Biochemist: What surface does this minibinder cover on its target, the PF01863 domain protein from Leptospira interrogans?

The target sequence: MEETIRKFYENYTDQKISSNRNRKRVQLSSSQNKKLRDILEKLNDSYWKIDLSNLEIFWGKYRSTTRLGHYDPTHNMIVINPILSAQSVPDFVLEYIVFHELLHVYFPVVRKKGRNIIHGKEFKELEKKFLHYRQANFWLKSKHFRKMILH

The starting binder: MSDVELLKFILKILKKIEDIIDEEDDETAKKKVKKYFKKIFDKLEDYKELRKEFKEFFEDMLKDFDSGNHSLFENSGLIRMIYNLEEVLQ

A model of the two together, with the target as the first chain:
């Protein structure tokens, strides 16, 4: 019994230390870059229909252990974690992450009482309109994905 | 409560927190997560090192709610906790 708690503690702390020291650089093909743009345009055509002419989308150069994507409003660009380029990641999961970041373009961060509201109630309501919202979130909670992101 | 039962309880709570983060807005999620974490903390009084690790994890999670810099799915500390609990309890 106490062995189980000790093993958990040691595995967790060792893995945490190891994860903080390593960032894998990822090389991605031109077809993988085109895939991101195609997804962004498809999602926009289906949902928000906003002007994308000044919006860029890229794969990040390094795997992040903290986020799957982000929108930088200063440079008007979306960056997607290259872990999502792995063959085992279903297309609807990658689409969900792009959808989430596109939603930040469509529905900008709201300032309230001196702080930014990042994922307020309206944002979450709009996010759930993504056709595969529940499927994607279920897959992102899988043991397979947990192992991928901790690797 | 046995050590295995304690770890199973913690895992159940962490999976509930995972669902809360997924389903709720940041303000509501932060409030609910604080309540669930108190339940974990109350069970860890006799486990000083484990309690310290959960304290650090909880404080990091609260920072994610307050910062403009967190993403969808996310909190690798939560993922790491759940993965390692499942590994030990299988």

Structural biologist: It covers the target's first helix, two loop regions and a helical stretch near the C terminus rich in positive charges. Every structure and binding outcome here is a computed prediction, with nothing measured.

Biochemist: I'll call the best design so far the reference. Changes are always in the binder, and their contact partners are on the target.

Round one changes glutamate 18 to glutamine, isoleucine 21 to phenylalanine and serine 76 to arginine. Glu18 pairs with Arg146; the others only graze the target. Where does this land against the reference?

Structural biologist: On par, by prediction. Gln18 still rests on Lys141 but loses the Arg146 salt bridge, which therefore looks dispensable. The other two remain peripheral.

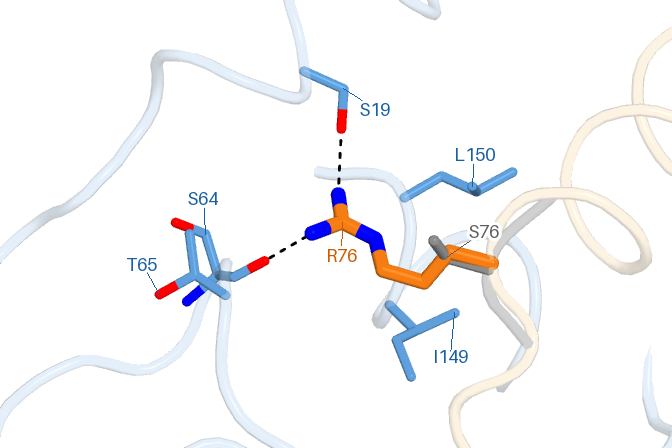
Serine 76 (gray) to arginine (orange), with target residues in blue, including Thr65, Ile149 and Leu150. Dashes in these pictures mark polar contacts in a single prediction; the text goes by what most predictions agree on, which may be fewer bonds.

Biochemist: Round two changes aspartate 22 to histidine, glutamate 53 to tyrosine and leucine 85 to tryptophan. The acids pair with Lys141 and Lys16, and Leu85 meets Phe8. Is it worth synthesizing for tighter binding?

Structural biologist: No, predicted binding is far worse. Both positions lose their salt bridges, and Trp85 finds no steady contact. Any of these could contribute.

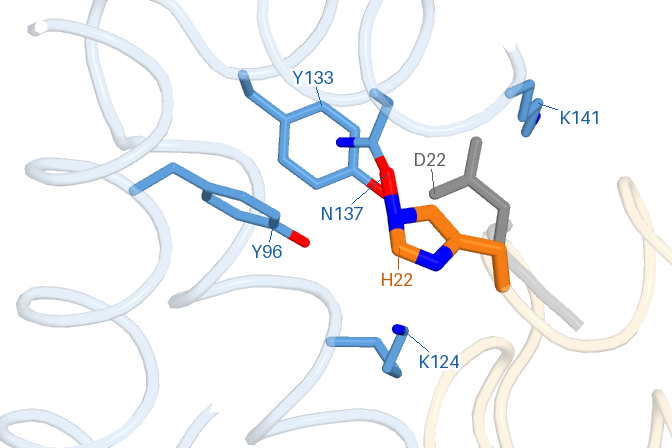
Aspartate 22 to histidine, with target Lys124, Tyr133, Asn137 and Lys141.

Biochemist: Round three changes aspartate 19 to proline, asparagine 69 to histidine and leucine 72 to lysine. Asp19 pairs with Lys141; the others brush Arg67 and Leu68. Is that beneficial?

Structural biologist: No, it is predicted to be very detrimental. His69 hydrogen-bonds to Arg67 and Lys72 pairs with Glu127, though near positive Lys124. Proline loses the Lys141 bridge and, lacking an amide hydrogen, probably disturbs the binder's first helix.

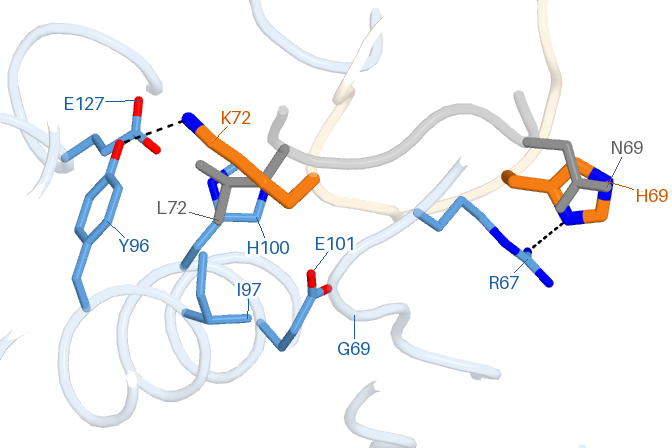
Leucine 72 to lysine and asparagine 69 to histidine, with target Arg67, Tyr96 and Glu127.

Biochemist: Round four changes glutamate 23 to aspartate, phenylalanine 73 to tyrosine and glutamate 86 to lysine. Glu23 pairs with Lys128 and Arg134, Phe73 meets Leu140, and Glu86 pairs with Arg146. Is binding lost?

Structural biologist: Yes, predicted binding declines sharply. Asp23 loses both bridges, Tyr73 hydrogen-bonds to His100, and Lys86 sits beside Arg146. Turning that attraction into repulsion is a plausible cause.

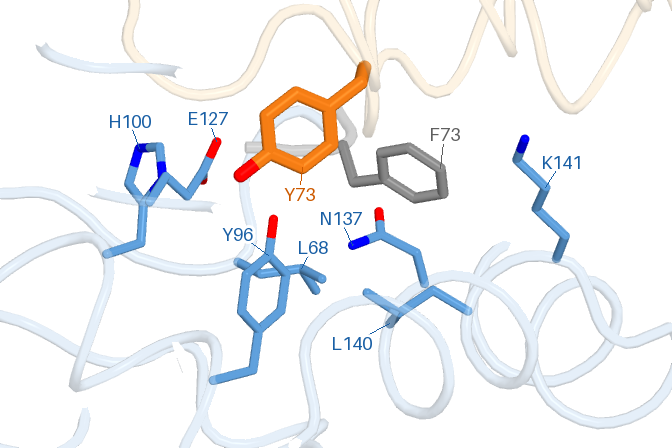
Phenylalanine 73 to tyrosine, with target His100 and Leu140.

Biochemist: Round five changes aspartate 25 to histidine, histidine 70 to threonine and tyrosine 83 to tryptophan. Asp25 touches Gly120 and Lys121, His70 bonds to His119, and Tyr83 lies against Lys143, Lys147 and Leu150. Gain, loss or neutral?

Structural biologist: A large predicted loss. Thr70 leaves His119, Trp83 settles toward Phe145 and Ile149, and the binder shifts, breaking the salt bridges of its Glu18 and Asp19. The bigger ring may not fit the original arrangement.

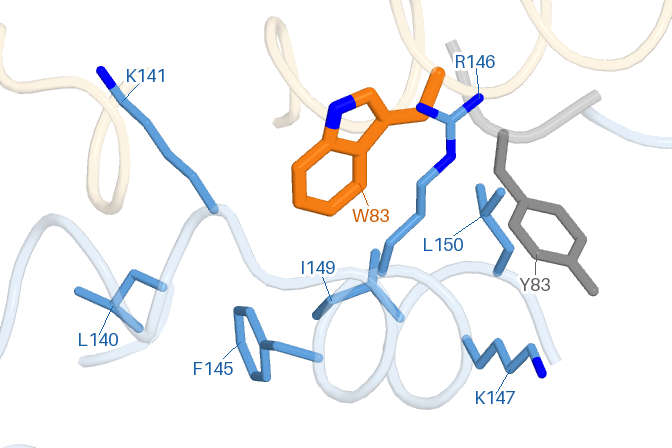
Tyrosine 83 to tryptophan, with target Phe145, Arg146, Ile149 and Leu150.

Biochemist: Round six changes aspartate 26 to glutamate, glutamate 53 to arginine and serine 76 to leucine. Asp26 bonds to His119, Glu53 pairs with Lys16, and Ser76 skims Thr65. Does it bind more tightly?

Structural biologist: No, modelled binding is weaker. Glu26 keeps hold of His119 and Leu76 meets Thr65, but the binder's positions 53 and 56 both lose their Lys16 bridges. Arginine probably suits that positive neighbourhood poorly.

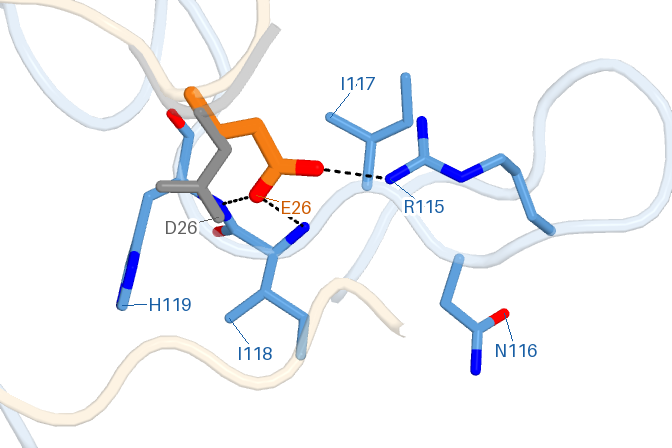
Aspartate 26 to glutamate, with target Ile117, Ile118 and His119.

Biochemist: Round seven changes isoleucine 21 to leucine, phenylalanine 57 to leucine and aspartate 60 to glutamate. The first two graze Lys124 and Tyr12; Asp60 has no steady partner. Where does this land?

Structural biologist: Above the reference in the prediction, so all three carry forward. None gains a contact, leaving the improvement largely unexplained. It may be indirect, since the binder's Phe73 now meets Leu68 and its Glu74 meets Thr66.

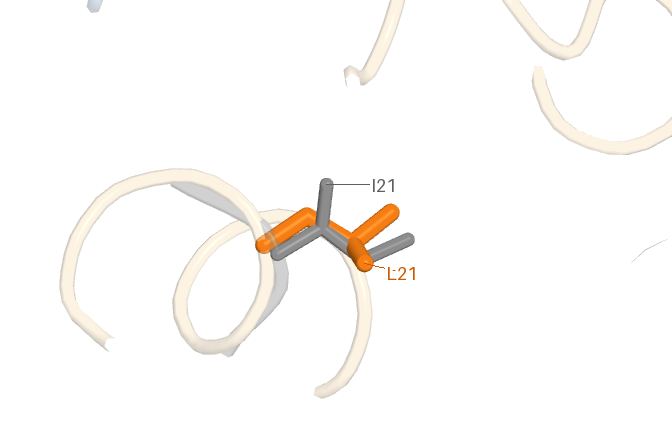
Isoleucine 21 to leucine, with no target residue close enough to draw.

Biochemist: Round eight changes glutamate 23 to arginine, glutamate 24 to aspartate and leucine 50 to tyrosine. Glu23 bridges to Lys128 and Arg134, Glu24 skims Lys124, and Leu50 touches Phe8. Is it worth making for tighter binding?

Structural biologist: Probably not; predicted binding looks unchanged. Tyr50 finds Glu2, Ile5, Arg6 and Tyr9. Arg23 keeps its backbone bond to Lys128 without either bridge, suggesting those bridges matter little.

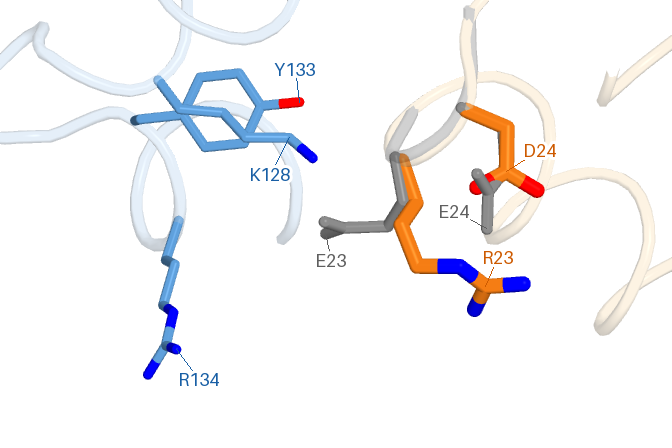
Glutamate 23 to arginine and glutamate 24 to aspartate, with target Lys128, Tyr133 and Arg134.

Biochemist: Round nine changes glutamate 18 to tyrosine, glutamate 74 to histidine and isoleucine 79 to lysine. Glu18 pairs with Arg146, Glu74 touches Thr66 and Arg67, and Ile79 nestles against Arg146, Ile149 and Leu150. Does that benefit engagement?

Structural biologist: No, the predicted harm is large. The binder shifts, with His74 bonding to Asn137 and Lys79 to the Leu140 backbone. A charge probably sits badly on the greasy patch that isoleucine covers.

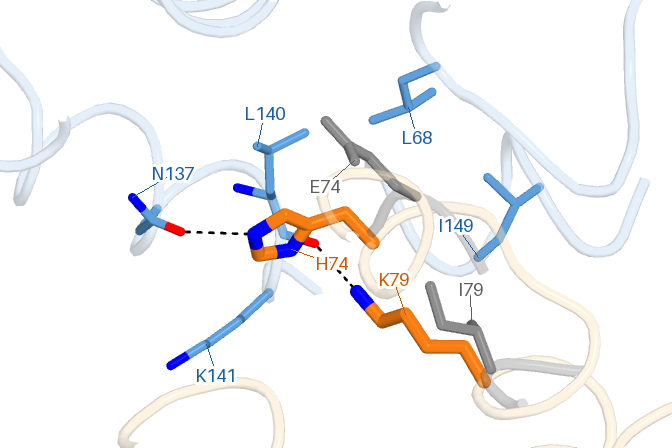
Glutamate 74 to histidine and isoleucine 79 to lysine, old binder overlaid on the new pose, with target Asn137, Leu140 and Ile149.

Biochemist: Round ten changes asparagine 69 to arginine, histidine 70 to asparagine and asparagine 84 to serine. Asn69 bonds to Arg67, His70 now only brushes His119, and Asn84 bonds to Gln15. Is binding lost?

Structural biologist: No, it is predicted to be preserved, and the reference stays. Both hydrogen bonds go, but Ser84 lies against Phe8, Asn11 and Tyr12, which may compensate.

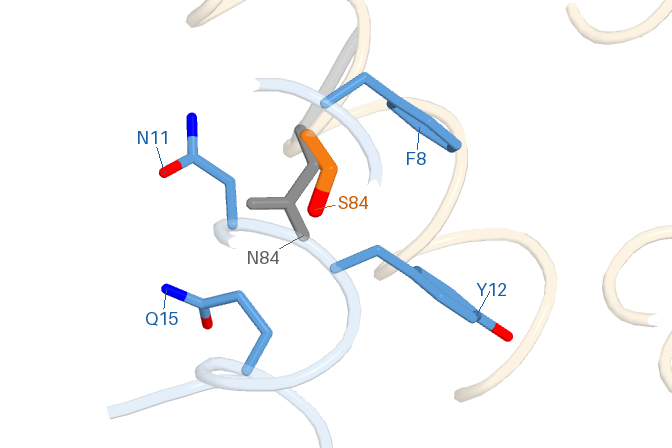
Asparagine 84 to serine, with target Phe8, Asn11, Tyr12 and Gln15.

Biochemist: Round eleven changes aspartate 3 to isoleucine, aspartate 25 to glutamine and glutamate 53 to valine. Asp3 bonds to the Glu2 backbone, Asp25 touches Gly120 and Lys121, and Glu53 pairs with Lys16. Gain, loss or neutral?

Structural biologist: A heavy predicted loss. Ile3 meets Met1 and Ile5, Gln25 moves to His119, and Val53 touches Phe8 and Tyr12. Greasy contacts apparently fail to replace the polar ones, again including the Lys16 bridge.

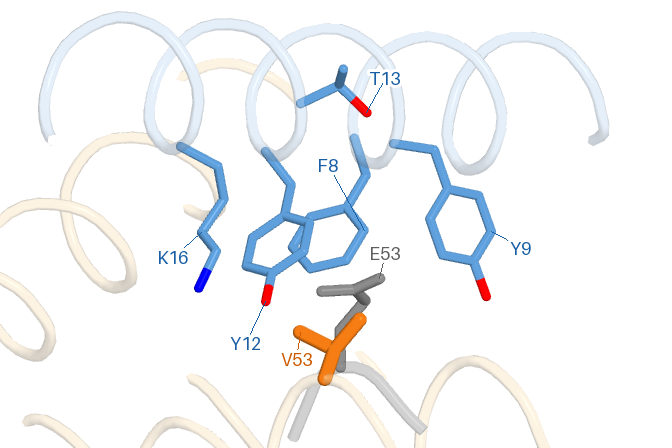
Glutamate 53 to valine, with target Phe8, Tyr12 and Lys16.

Biochemist: Round twelve changes glutamate 49 to valine, tyrosine 83 to phenylalanine and leucine 85 to serine. Their partners include Tyr9, Lys147 and Phe8, respectively. Does it bind more tightly?

Structural biologist: No, computed binding is far weaker. All three keep their partners, so contacts explain little. Small, polar serine may cover Phe8 poorly or loosen the binder's own packing.

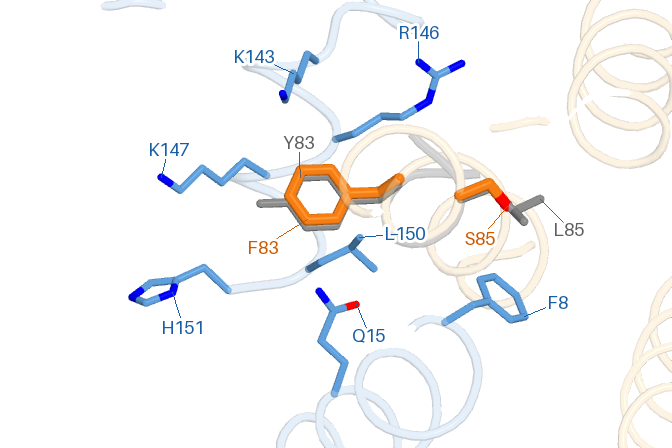
Tyrosine 83 to phenylalanine and leucine 85 to serine, with target Phe8, Lys143, Lys147 and Leu150.

Biochemist: Round thirteen changes aspartate 22 to arginine, aspartate 25 to threonine and phenylalanine 73 to aspartate. Asp22 pairs with Lys141, Asp25 touches Gly120 and Lys121, and Phe73 covers Thr65 through Leu68 plus Ile149. Where does this land?

Structural biologist: Below the reference, by prediction. Thr25 keeps its partners, but Arg22 cannot form a salt bridge with Lys141, and Asp73 hardly reaches the target. Either loss could be responsible.

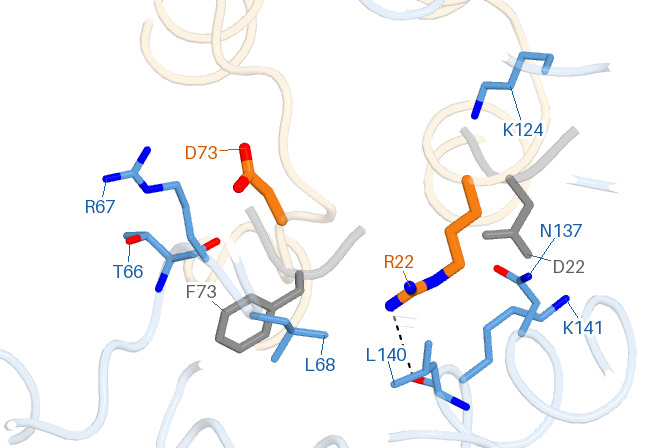
Aspartate 22 to arginine and phenylalanine 73 to aspartate, with target Arg67, Leu68 and Lys141.

Biochemist: Round fourteen changes phenylalanine 58 to tyrosine, glutamate 74 to aspartate and methionine 81 to alanine. Phe58 has no steady partner, Glu74 touches Thr66 and Arg67, and Met81 meets Phe8 and Tyr12. Worth synthesizing for tighter binding?

Structural biologist: Likely yes; predicted binding improves, and this becomes the reference. Tyr58 stays off the interface, Asp74 keeps Thr66 and Ala81 keeps Tyr12. Alanine may make room for neighbours, as the binder's Phe54 now reaches Phe8 and its Arg80 bonds to the Tyr12 backbone, but no change is tested alone.

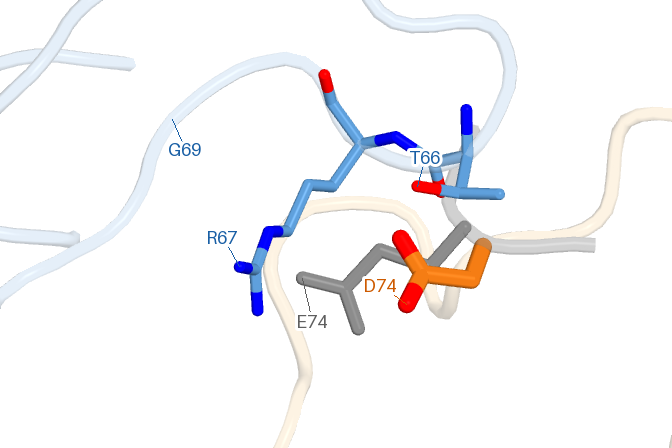
Glutamate 74 to aspartate, with target Thr66, Arg67 and Gly69.

Biochemist: Round fifteen changes leucine 50 to methionine, histidine 70 to asparagine and leucine 85 to phenylalanine. Both leucines touch Phe8, and His70 skims several residues, including His119. Is that beneficial?

Structural biologist: No, it is predicted to be detrimental, although Met50 adds Ile5 and Tyr9, Asn70 bonds to His119 and Phe85 keeps Phe8. Contacts don't explain it. Positions 50 and 70 tolerate change in other rounds, which casts suspicion on 85.

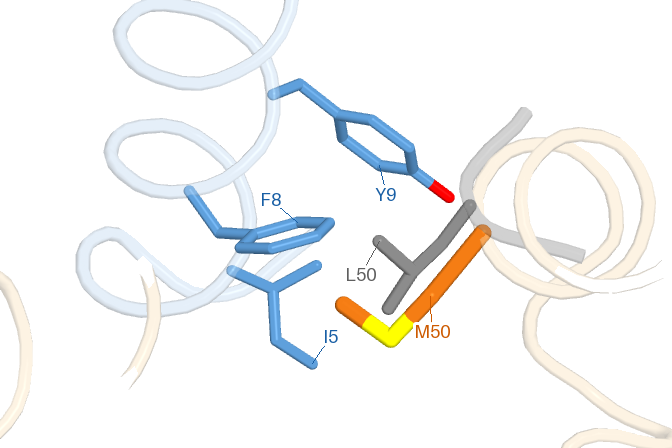
Leucine 50 to methionine, with target Ile5, Phe8 and Tyr9.

Biochemist: Round sixteen changes glutamate 49 to aspartate, asparagine 69 to arginine and leucine 72 to tyrosine. Glu49 touches Tyr9, Asn69 bonds to Arg67, and Leu72 meets Tyr96 and Ile97. Is binding lost?

Structural biologist: No, predicted binding is gained, making this the reference. Asp49 keeps Tyr9, and Arg69 lies against Arg67 despite their like charges. Tyr72 bonds to Asn137 and covers Leu140 and Lys141, while the binder's Phe73 takes over Tyr96 and Ile97. That fuller packing may explain the trio's gain.

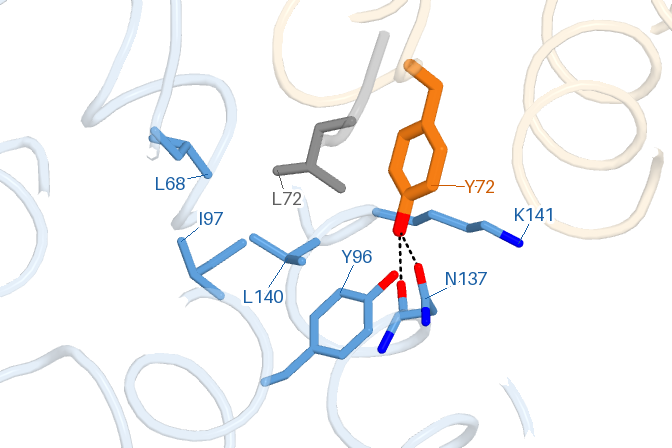
Leucine 72 to tyrosine, with target Tyr96, Ile97, Asn137, Leu140 and Lys141.

Biochemist: Which design is best overall?

Structural biologist: That one, which carries the changes from rounds seven, fourteen and sixteen. It is predicted to bind far better than the start, with a confidently modelled interface.

Its sequence: MSDVELLKFILKILKKIEDILDEEDDETAKKKVKKYFKKIFDKLEDYKDLRKEFKELYEEMLKDFDSGRHSYFDNSGLIRAIYNLEEVLQ

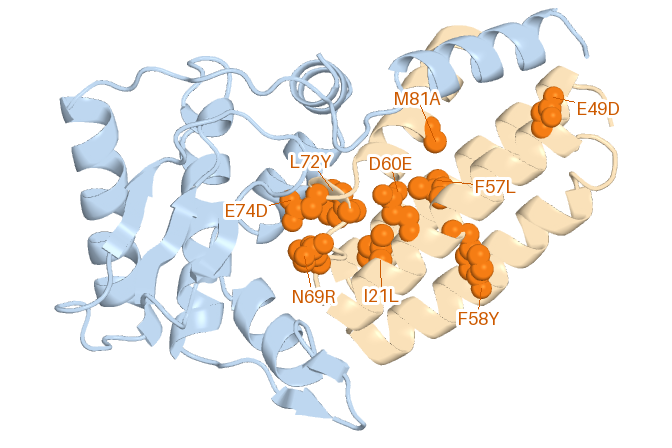
The final complex, target pale blue and binder pale orange, with side chains that differ from the start as orange spheres.

Biochemist: So what does this target want from a binder?

Structural biologist: The changes come in groups, so individual preferences are inferences. The predictions favor acids facing the target's positive charges: binder Asp22 at Lys141, Glu53 at Lys16 and Glu86 at Arg146.

They also favor well-fitted hydrophobic side chains, with binder Leu85 on Phe8, and Ile79 and Tyr83 around the target's Leu150. In the binder's loop, aromatic Tyr72 and Phe73 suit the surface around Leu140, and a small residue at binder position 81 seems to suit Tyr12.

They disfavor removing or reversing those three acidic charges, putting a charge at 73 or 79, placing proline in the first helix, and swapping Leu85 for something aromatic or small and polar.